Student: What surface does the binder cover? The target is an Activator of Hsp90 ATPase homologue 1/2-like C-terminal domain-containing protein, and the binder is a 63-residue minibinder.

Target sequence: MKLDPETDLTFTRTLQAPRALLWECWTTPDHIKHFFVPKPHSIDDCEIDLRVGGRFNTVMSVDGHQMVNEGVYLEVEHEKRLIFTDTYSEGWKPAADPFMTAIIEFEDDGNGGTTYTATARHRSVDARKSHEDMGFLDGWGTVATQLEDYANSLG

Starting binder: ELSEETEEALISLFAFMGEEFAARFVRRFKKNGIKLSPELLEFMSKKSPKFKEIFIEFEEEEE

Structure prediction before any mutation:
């Protein structure tokens, strides 16, 4: 994937979990609920139709208050790359307030683990700069730690 | 009102999702009558121009 440093932020970490298991976590609604947002916030519901143009919808809960996020997949390359966006929802409906496109990549690390790369692509340079200043690496690092821990709990 | 622990975790959520999500979230919570601490709003406004706009709106609506 070619990165554009003007609009893109990238997080990379080697996770101590097999690539296939991390893929399963990212593509299974019941698994998404366990890692996708920093605790103690939660995901109450997740819908996945794993195909280009298929829905990726979540209902997030913060202190019992729900927010709906709707999006679609732009690329599904089995166990290698997942691209999704909130620019559209299913049926290619344009969103009023999109916030990013995410690119999740998985590569075997050669030792039974995974080189996990997450890229957030923004609509503007200003949005990218702000997200960076807000702590993009810390936020995605928190979620990556949660993903690793959850994946390993599955055995 | 949200607990201090929940507000601290919001920093991580906003760091994960970005400023556009954070602005939408803050407006929705305010619309529902749920107050975020002035300390949290000020902290975030230093990191995001969009948050700074919300912070100004928030102050104007308090009185």

Tutor: It covers the target's loop from Phe36 to His41, the strands bearing Met60, Val62 and Met67, the loop around Phe99, and a largely helical stretch from Ser130 to Val143. The binder's first two helices supply most of the contact. All the complexes here are computer models, so every outcome is a prediction rather than a measurement.

Student: With that binder as the baseline, how does Glu20→Phe + Phe21→Tyr fare?

Tutor: This candidate is predicted to bind worse. The binder's Glu20 forms a salt bridge with target Arg123, and Phe21 lies against target Met60, Met67 and Phe99. Removing the charge or adding a hydroxyl to that greasy patch could each hurt, but the mutant has no reliable modelled placement to check.

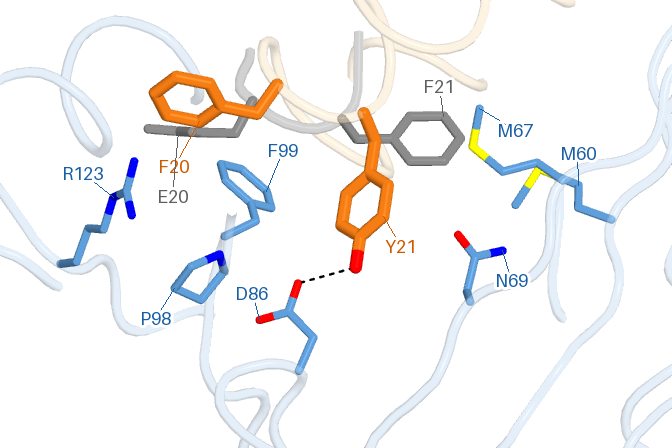
Glu20→Phe + Phe21→Tyr near target Met60, Met67, Phe99 and Arg123, with old side chains gray, new ones orange and target residues blue. The close-ups each come from a single predicted structure, whose polar contacts are dashed; the discussion ignores those that don't recur across predictions.

Student: What about Phe16→Asp, in the first helix?

Tutor: That brings a large predicted loss. The binder's ring sits among target Phe36, Pro38, Gly139, Trp140 and Val143. The mutant cannot be placed with confidence, but burying a small charged group in such a nonpolar pocket is probably costly.

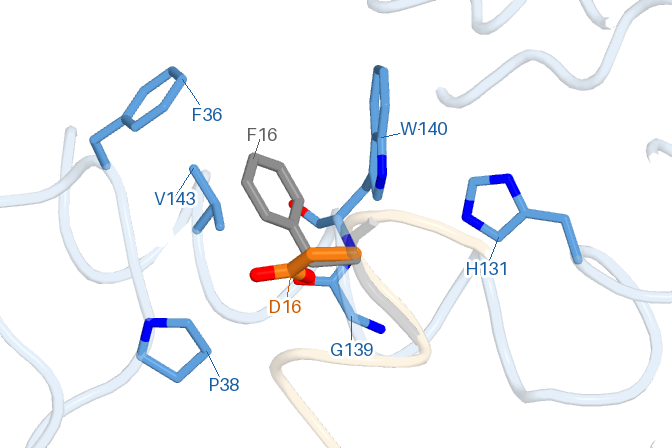
Phe16→Asp among target Phe36, Pro38, Gly139, Trp140 and Val143.

Student: And Ala9→Ile, in the same helix?

Tutor: It is expected to reduce affinity. Like alanine, isoleucine meets target Pro40 and His41 and makes a backbone hydrogen bond to His41. However, binder Leu10 loses its packing against His41, and Ser12 leaves target Pro38. The branched side chain may nudge the helix off this loop.

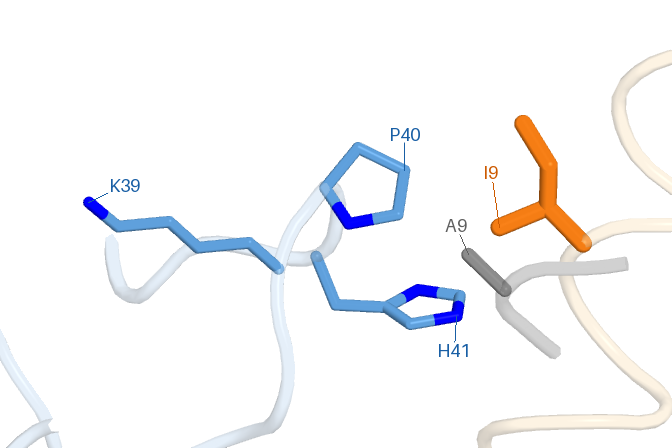
Ala9→Ile beside target Lys39, Pro40 and His41.

Student: What does Ser12→Asn do?

Tutor: Predicted binding is essentially unchanged. Both small polar side chains touch target Pro38, and asparagine finds no new partner.

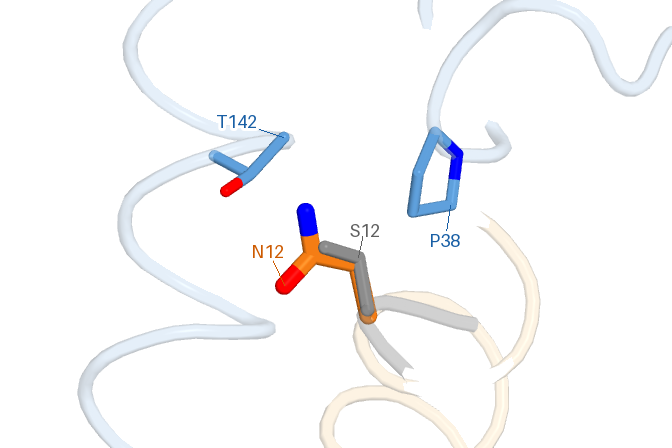
Ser12→Asn near target Pro38 and Thr142.

Student: How about Ala15→His?

Tutor: The candidate is predicted to bind worse. Histidine keeps alanine's contact with target Gly135 and backbone bond to His131, while adding packing and a hydrogen bond at Met134. But binder Leu13 loses target Val37, and binder Glu20 comes close to the like-charged Asp97. Accommodating the ring may cost more than its new contacts repay.

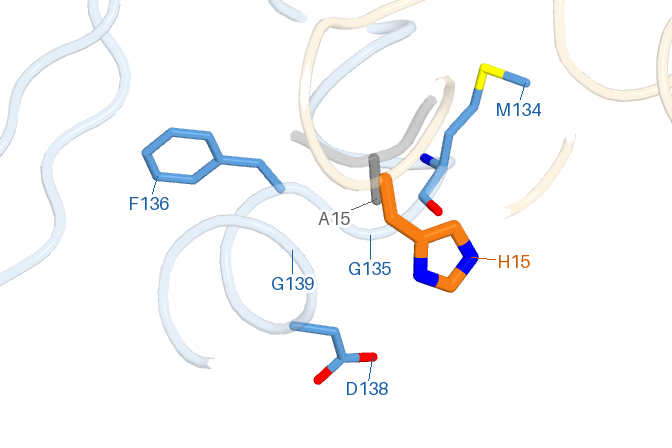
Ala15→His beside target Met134, Gly135 and Asp138.

Student: What happens with Arg24→Ala + Lys47→Asp?

Tutor: The pair gives a predicted loss. Arg24, in the binder's second helix, lies along target Met67 and hydrogen-bonds to Asn69, whereas alanine only grazes Met67. Lys47, in the third helix, touches target Asp133 and Met134. Aspartate loses both, hardly reaches Ser130, and has the same charge as Asp133. Either mutation could be responsible.

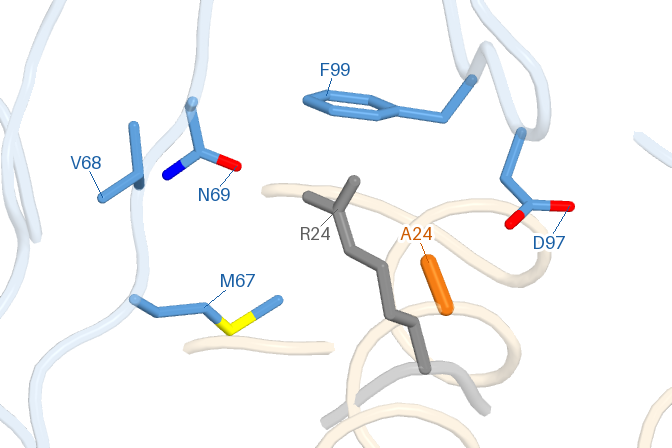
Arg24→Ala near target Met67, Val68 and Asn69.

Student: And Ala9→Gly + Lys47→Arg?

Tutor: This candidate is predicted to bind better and becomes the baseline. Glycine gives up alanine's packing but keeps the backbone bond to target His41, while binder Glu5 reaches Pro40 and Thr6 gains a backbone bond to His41. Arginine retains target Asp133 and Met134 and adds a backbone bond to Ser130. The first helix may settle more snugly, though the credit cannot be divided between the mutations.

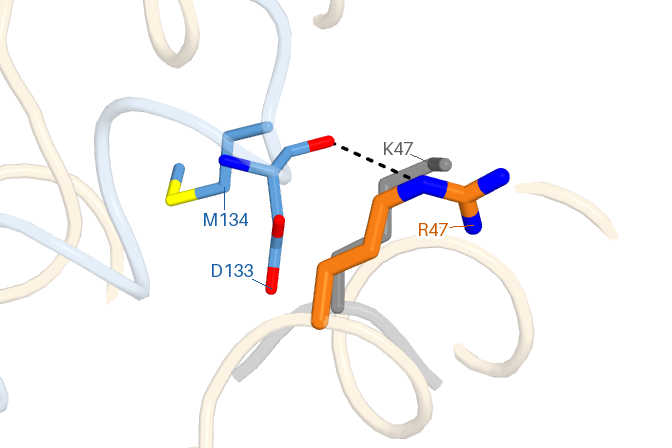
Lys47→Arg beside target Asp133 and Met134.

Student: What comes of Ser12→Leu?

Tutor: It is expected to enhance affinity, and it is carried forward. Leucine keeps serine's contact with target Pro38 and extends to Asp138, although the backbone bonds from binder Gly9 and Arg47 drop out. Since asparagine made no difference, the benefit probably comes from covering this edge of the site with a larger nonpolar group.

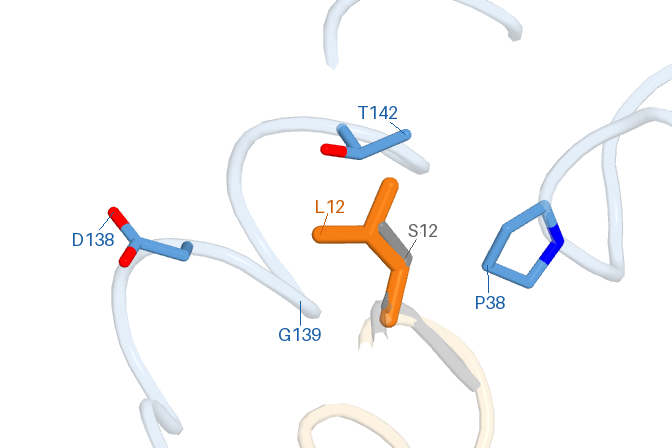
Ser12→Leu among target Pro38, Asp138, Gly139 and Thr142.

Student: How does Phe25→Gln + Arg47→His compare with that baseline?

Tutor: It is predicted to bind much worse. The binder's Phe25 spans target Val62 and Met67, while polar glutamine touches only Met67. Histidine keeps arginine's contacts with target Asp133 and Met134 and adds a backbone bond to Ser130. Lost hydrophobic cover looks the likelier cause, though histidine's weaker tendency to carry positive charge may also matter.

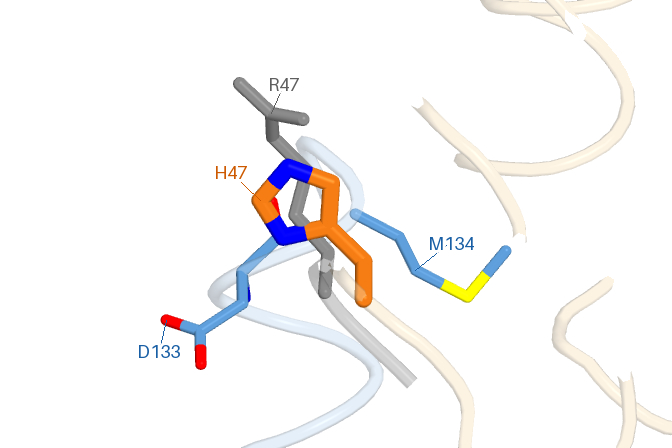
Arg47→His beside target Asp133 and Met134.

Student: What about Phe16→Ile + Ile34→Val?

Tutor: Together they are expected to reduce affinity. Isoleucine stays in the pocket and touches target Pro38, but loses Phe36 and the backbone bond to His131. Valine, in a binder loop, still meets target His65. This suggests poorer filling of the pocket, without clearing valine.

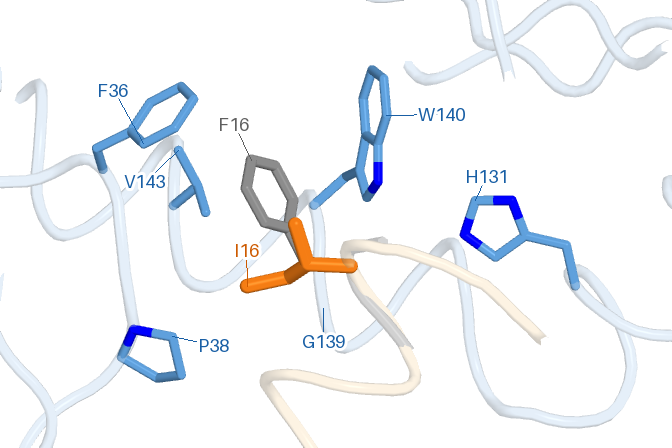
Phe16→Ile among target Phe36, Pro38, His131 and Trp140.

Student: And Phe25→Met + Phe58→Ile?

Tutor: Here there is a predicted gain, and both mutations join the baseline. Methionine preserves the ring's contacts with target Val62 and Met67. Nearby, binder Phe21 reaches target Asn69 and Arg24 bonds to the backbone of Val68, so a flexible nonpolar side chain may help the second helix settle. Position 58, in the fourth helix, has no lasting target contact before or after, but could contribute through the binder's fold.

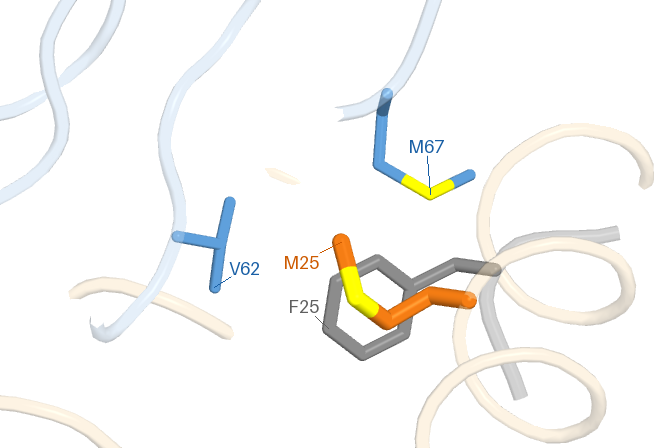
Phe25→Met against target Val62 and Met67.

Student: What does Met17→Tyr + Ile54→Leu give?

Tutor: A large predicted loss. At the end of the binder's first helix, Met17 now rests against target Met60. Tyrosine instead meets Val37 and Phe99 and hydrogen-bonds to Asn69, while binder Leu10 loses target Val62 and its backbone bond to His41. Position 54 makes no persistent contact in either form, so suspicion falls on the ring disturbing the helix.

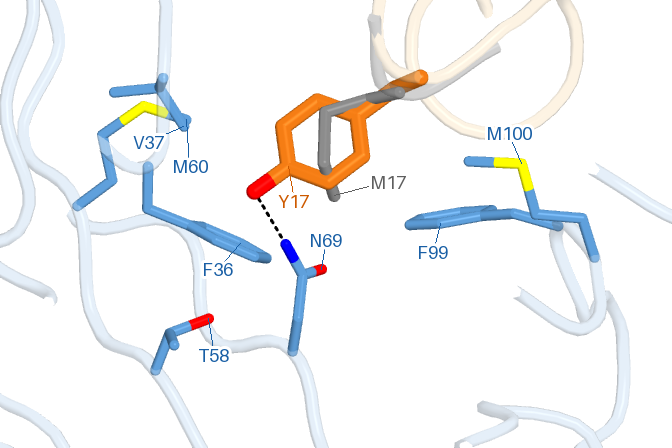
Met17→Tyr among target Val37, Met60, Asn69 and Phe99.

Student: How about Phe16→Ile + Phe29→Leu?

Tutor: This candidate is predicted to bind far worse. Isoleucine again loses target Phe36. Leucine, in the second helix, keeps the ring's contact with target His65 and adds Val62, but binder Glu19 and Glu20 both leave target Phe99. Removing both aromatic rings may alter how the helices sit, although the contacts do not fully explain the size of the drop.

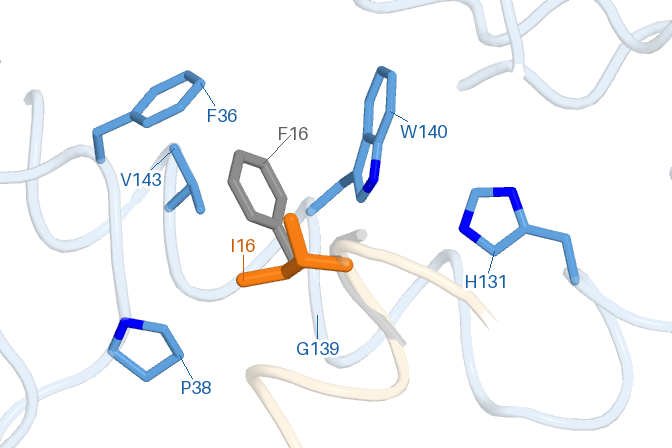
Phe16→Ile among target Phe36, Gly139, Trp140 and Val143.

Student: And Leu13→Ser + Gly18→Glu?

Tutor: They are expected to reduce affinity sharply. The binder's Leu13 fits against target Val37, Pro38 and His41, a surface that serine is probably too small and polar to cover. Gly18 only brushes the target, but forms the turn between the first two helices, which glutamate might strain. No dependable arrangement emerges for the mutant, so both explanations remain tentative.

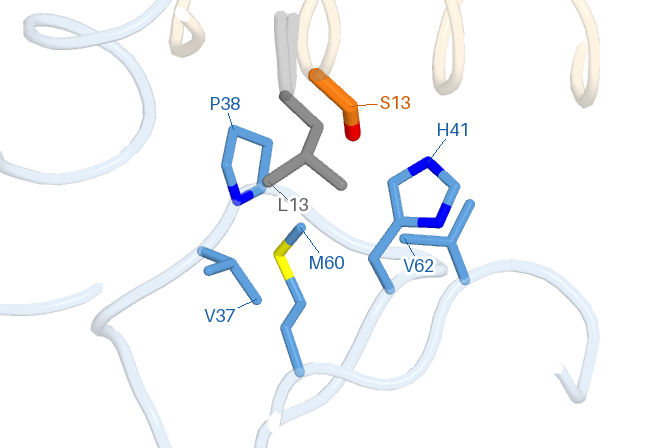
Leu13→Ser near target Val37, Pro38 and His41.

Student: What happens with Gly9→Tyr + Phe16→Met?

Tutor: The result is a predicted loss. Where glycine skims the target loop, tyrosine rests on Pro40 and makes a backbone bond to His41, but binder Thr6 and Leu10 lose theirs. Methionine keeps the ring's pocket contacts and adds target Val37 and a backbone bond to His131. Crowding at position 9 would fit the earlier Ala9→Ile result, though methionine may also fill the pocket less well.

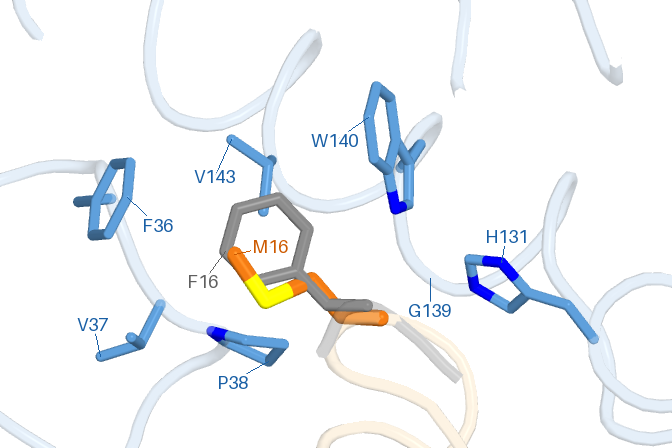
Phe16→Met among target Phe36, Val37, Pro38 and Trp140.

Student: How does Phe16→Ile + Glu19→Asp fare?

Tutor: It is predicted to bind worse. Isoleucine once more fails to reach target Phe36. At the start of the second helix, the shorter aspartate trades glutamate's contact with target Phe99 for Met134 and a hydrogen bond to Ser130. The recurring loss of Phe36 is suggestive, but isoleucine has appeared only alongside other mutations.

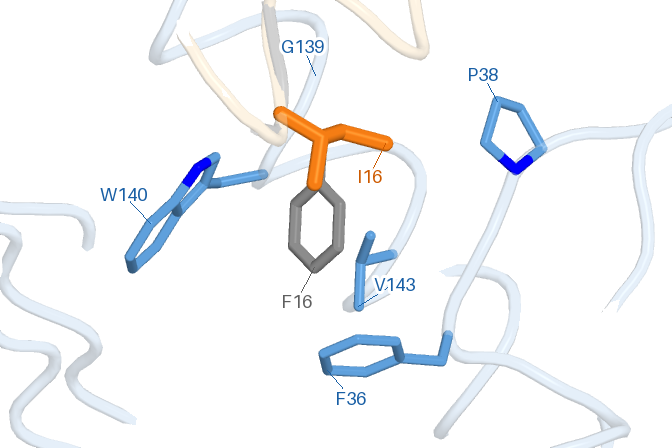
Phe16→Ile among target Phe36, Pro38, Trp140 and Val143.

Student: What about Met17→Tyr on its own?

Tutor: It too is expected to reduce affinity greatly, so the earlier loss does not require Ile54→Leu. Tyrosine again exchanges target Met60 for Val37, Phe99 and a hydrogen bond to Asn69, while binder Thr6 and Leu10 lose their backbone bonds to His41. The rigid ring appears to gain its contacts at the expense of the rest of the helix.

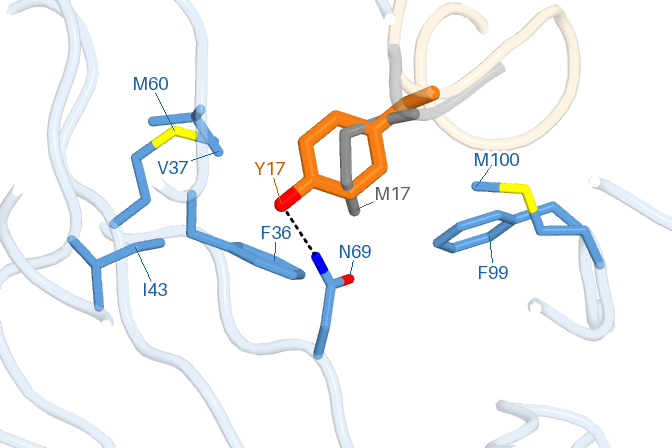
Met17→Tyr near target Val37, Met60, Asn69 and Phe99.

Student: And Thr6→Ser + Phe21→Thr?

Tutor: That pair brings a large predicted loss. Serine keeps threonine's backbone bond to target His41. The binder's Phe21 covers target Met60, Met67 and Asn69, whereas threonine scarcely reaches Asn69, and binder Arg24 also loses Met67 and Val68. Removing the ring probably leaves a gap under the second helix.

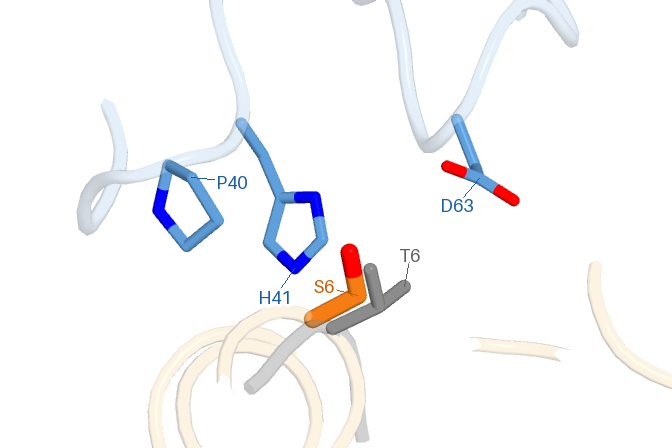
Thr6→Ser near target Pro40, His41 and Asp63.

Student: What does Thr6→Ser do alone?

Tutor: Predicted affinity stays about the same, and the baseline stands. The backbone bond to target His41 survives, although binder Leu10 and Leu13 lose their packing against that residue. This points to Phe21→Thr as the main cause of the previous loss.

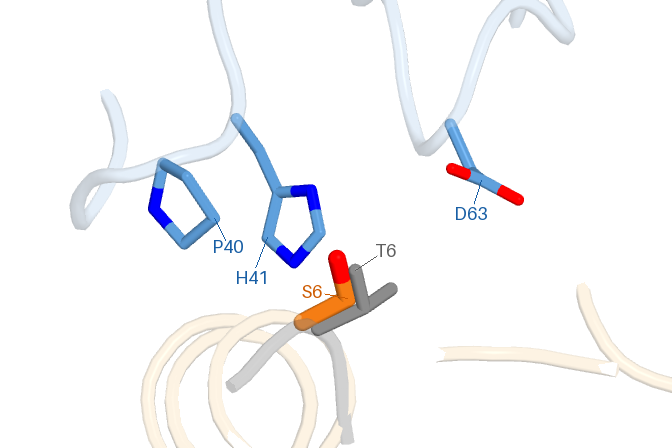
Thr6→Ser beside target Pro40, His41 and Asp63.

Student: Which design comes out best overall?

Tutor: The one carrying Ala9→Gly + Ser12→Leu + Phe25→Met + Lys47→Arg + Phe58→Ile. It is predicted to bind far better than the starting binder, and its interface is modelled with confidence.

Its sequence: ELSEETEEGLILLFAFMGEEFAARMVRRFKKNGIKLSPELLEFMSKRSPKFKEIFIEIEEEEE

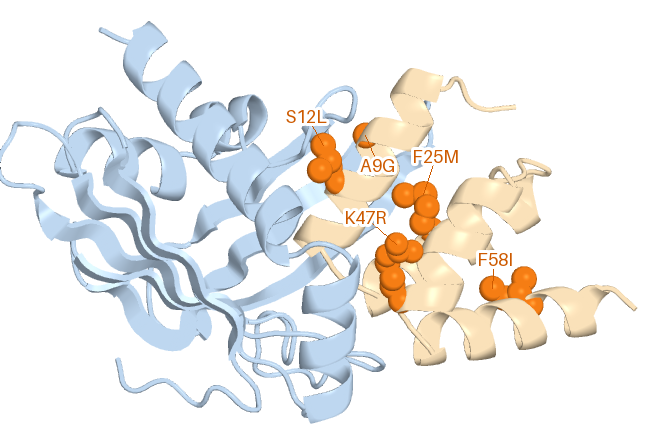
The whole final complex, with the target pale blue, the binder pale orange and side chains that differ from the start as orange spheres.

Student: So what does this target want from a binder?

Tutor: The predictions favor a well-fitted nonpolar center. Binder Phe16 fills the pocket by target Phe36 and Trp140, Phe21 covers Met60 and Met67, and Leu13 lies against Val37, Pro38 and His41. Flexible methionines suit position 17, beside target Met60, and position 25, over Val62 and Met67. Leucine at 12 extends the cover from Pro38 to Asp138.

Around that center, they favor small residues at binder positions 9 and 15, while threonine or serine will do at 6. Arg24 reaches target Val68 and Asn69, and Arg47 sits by Asp133 and Met134, though the support for both comes from paired mutations.

They argue against a negative charge at 16, tyrosine at 17, bulk at 9 or 15, and probably small or polar replacements at 13, 21 and 25. A new hydrogen bond offers little predicted benefit when it comes with lost contacts along the rest of the helix.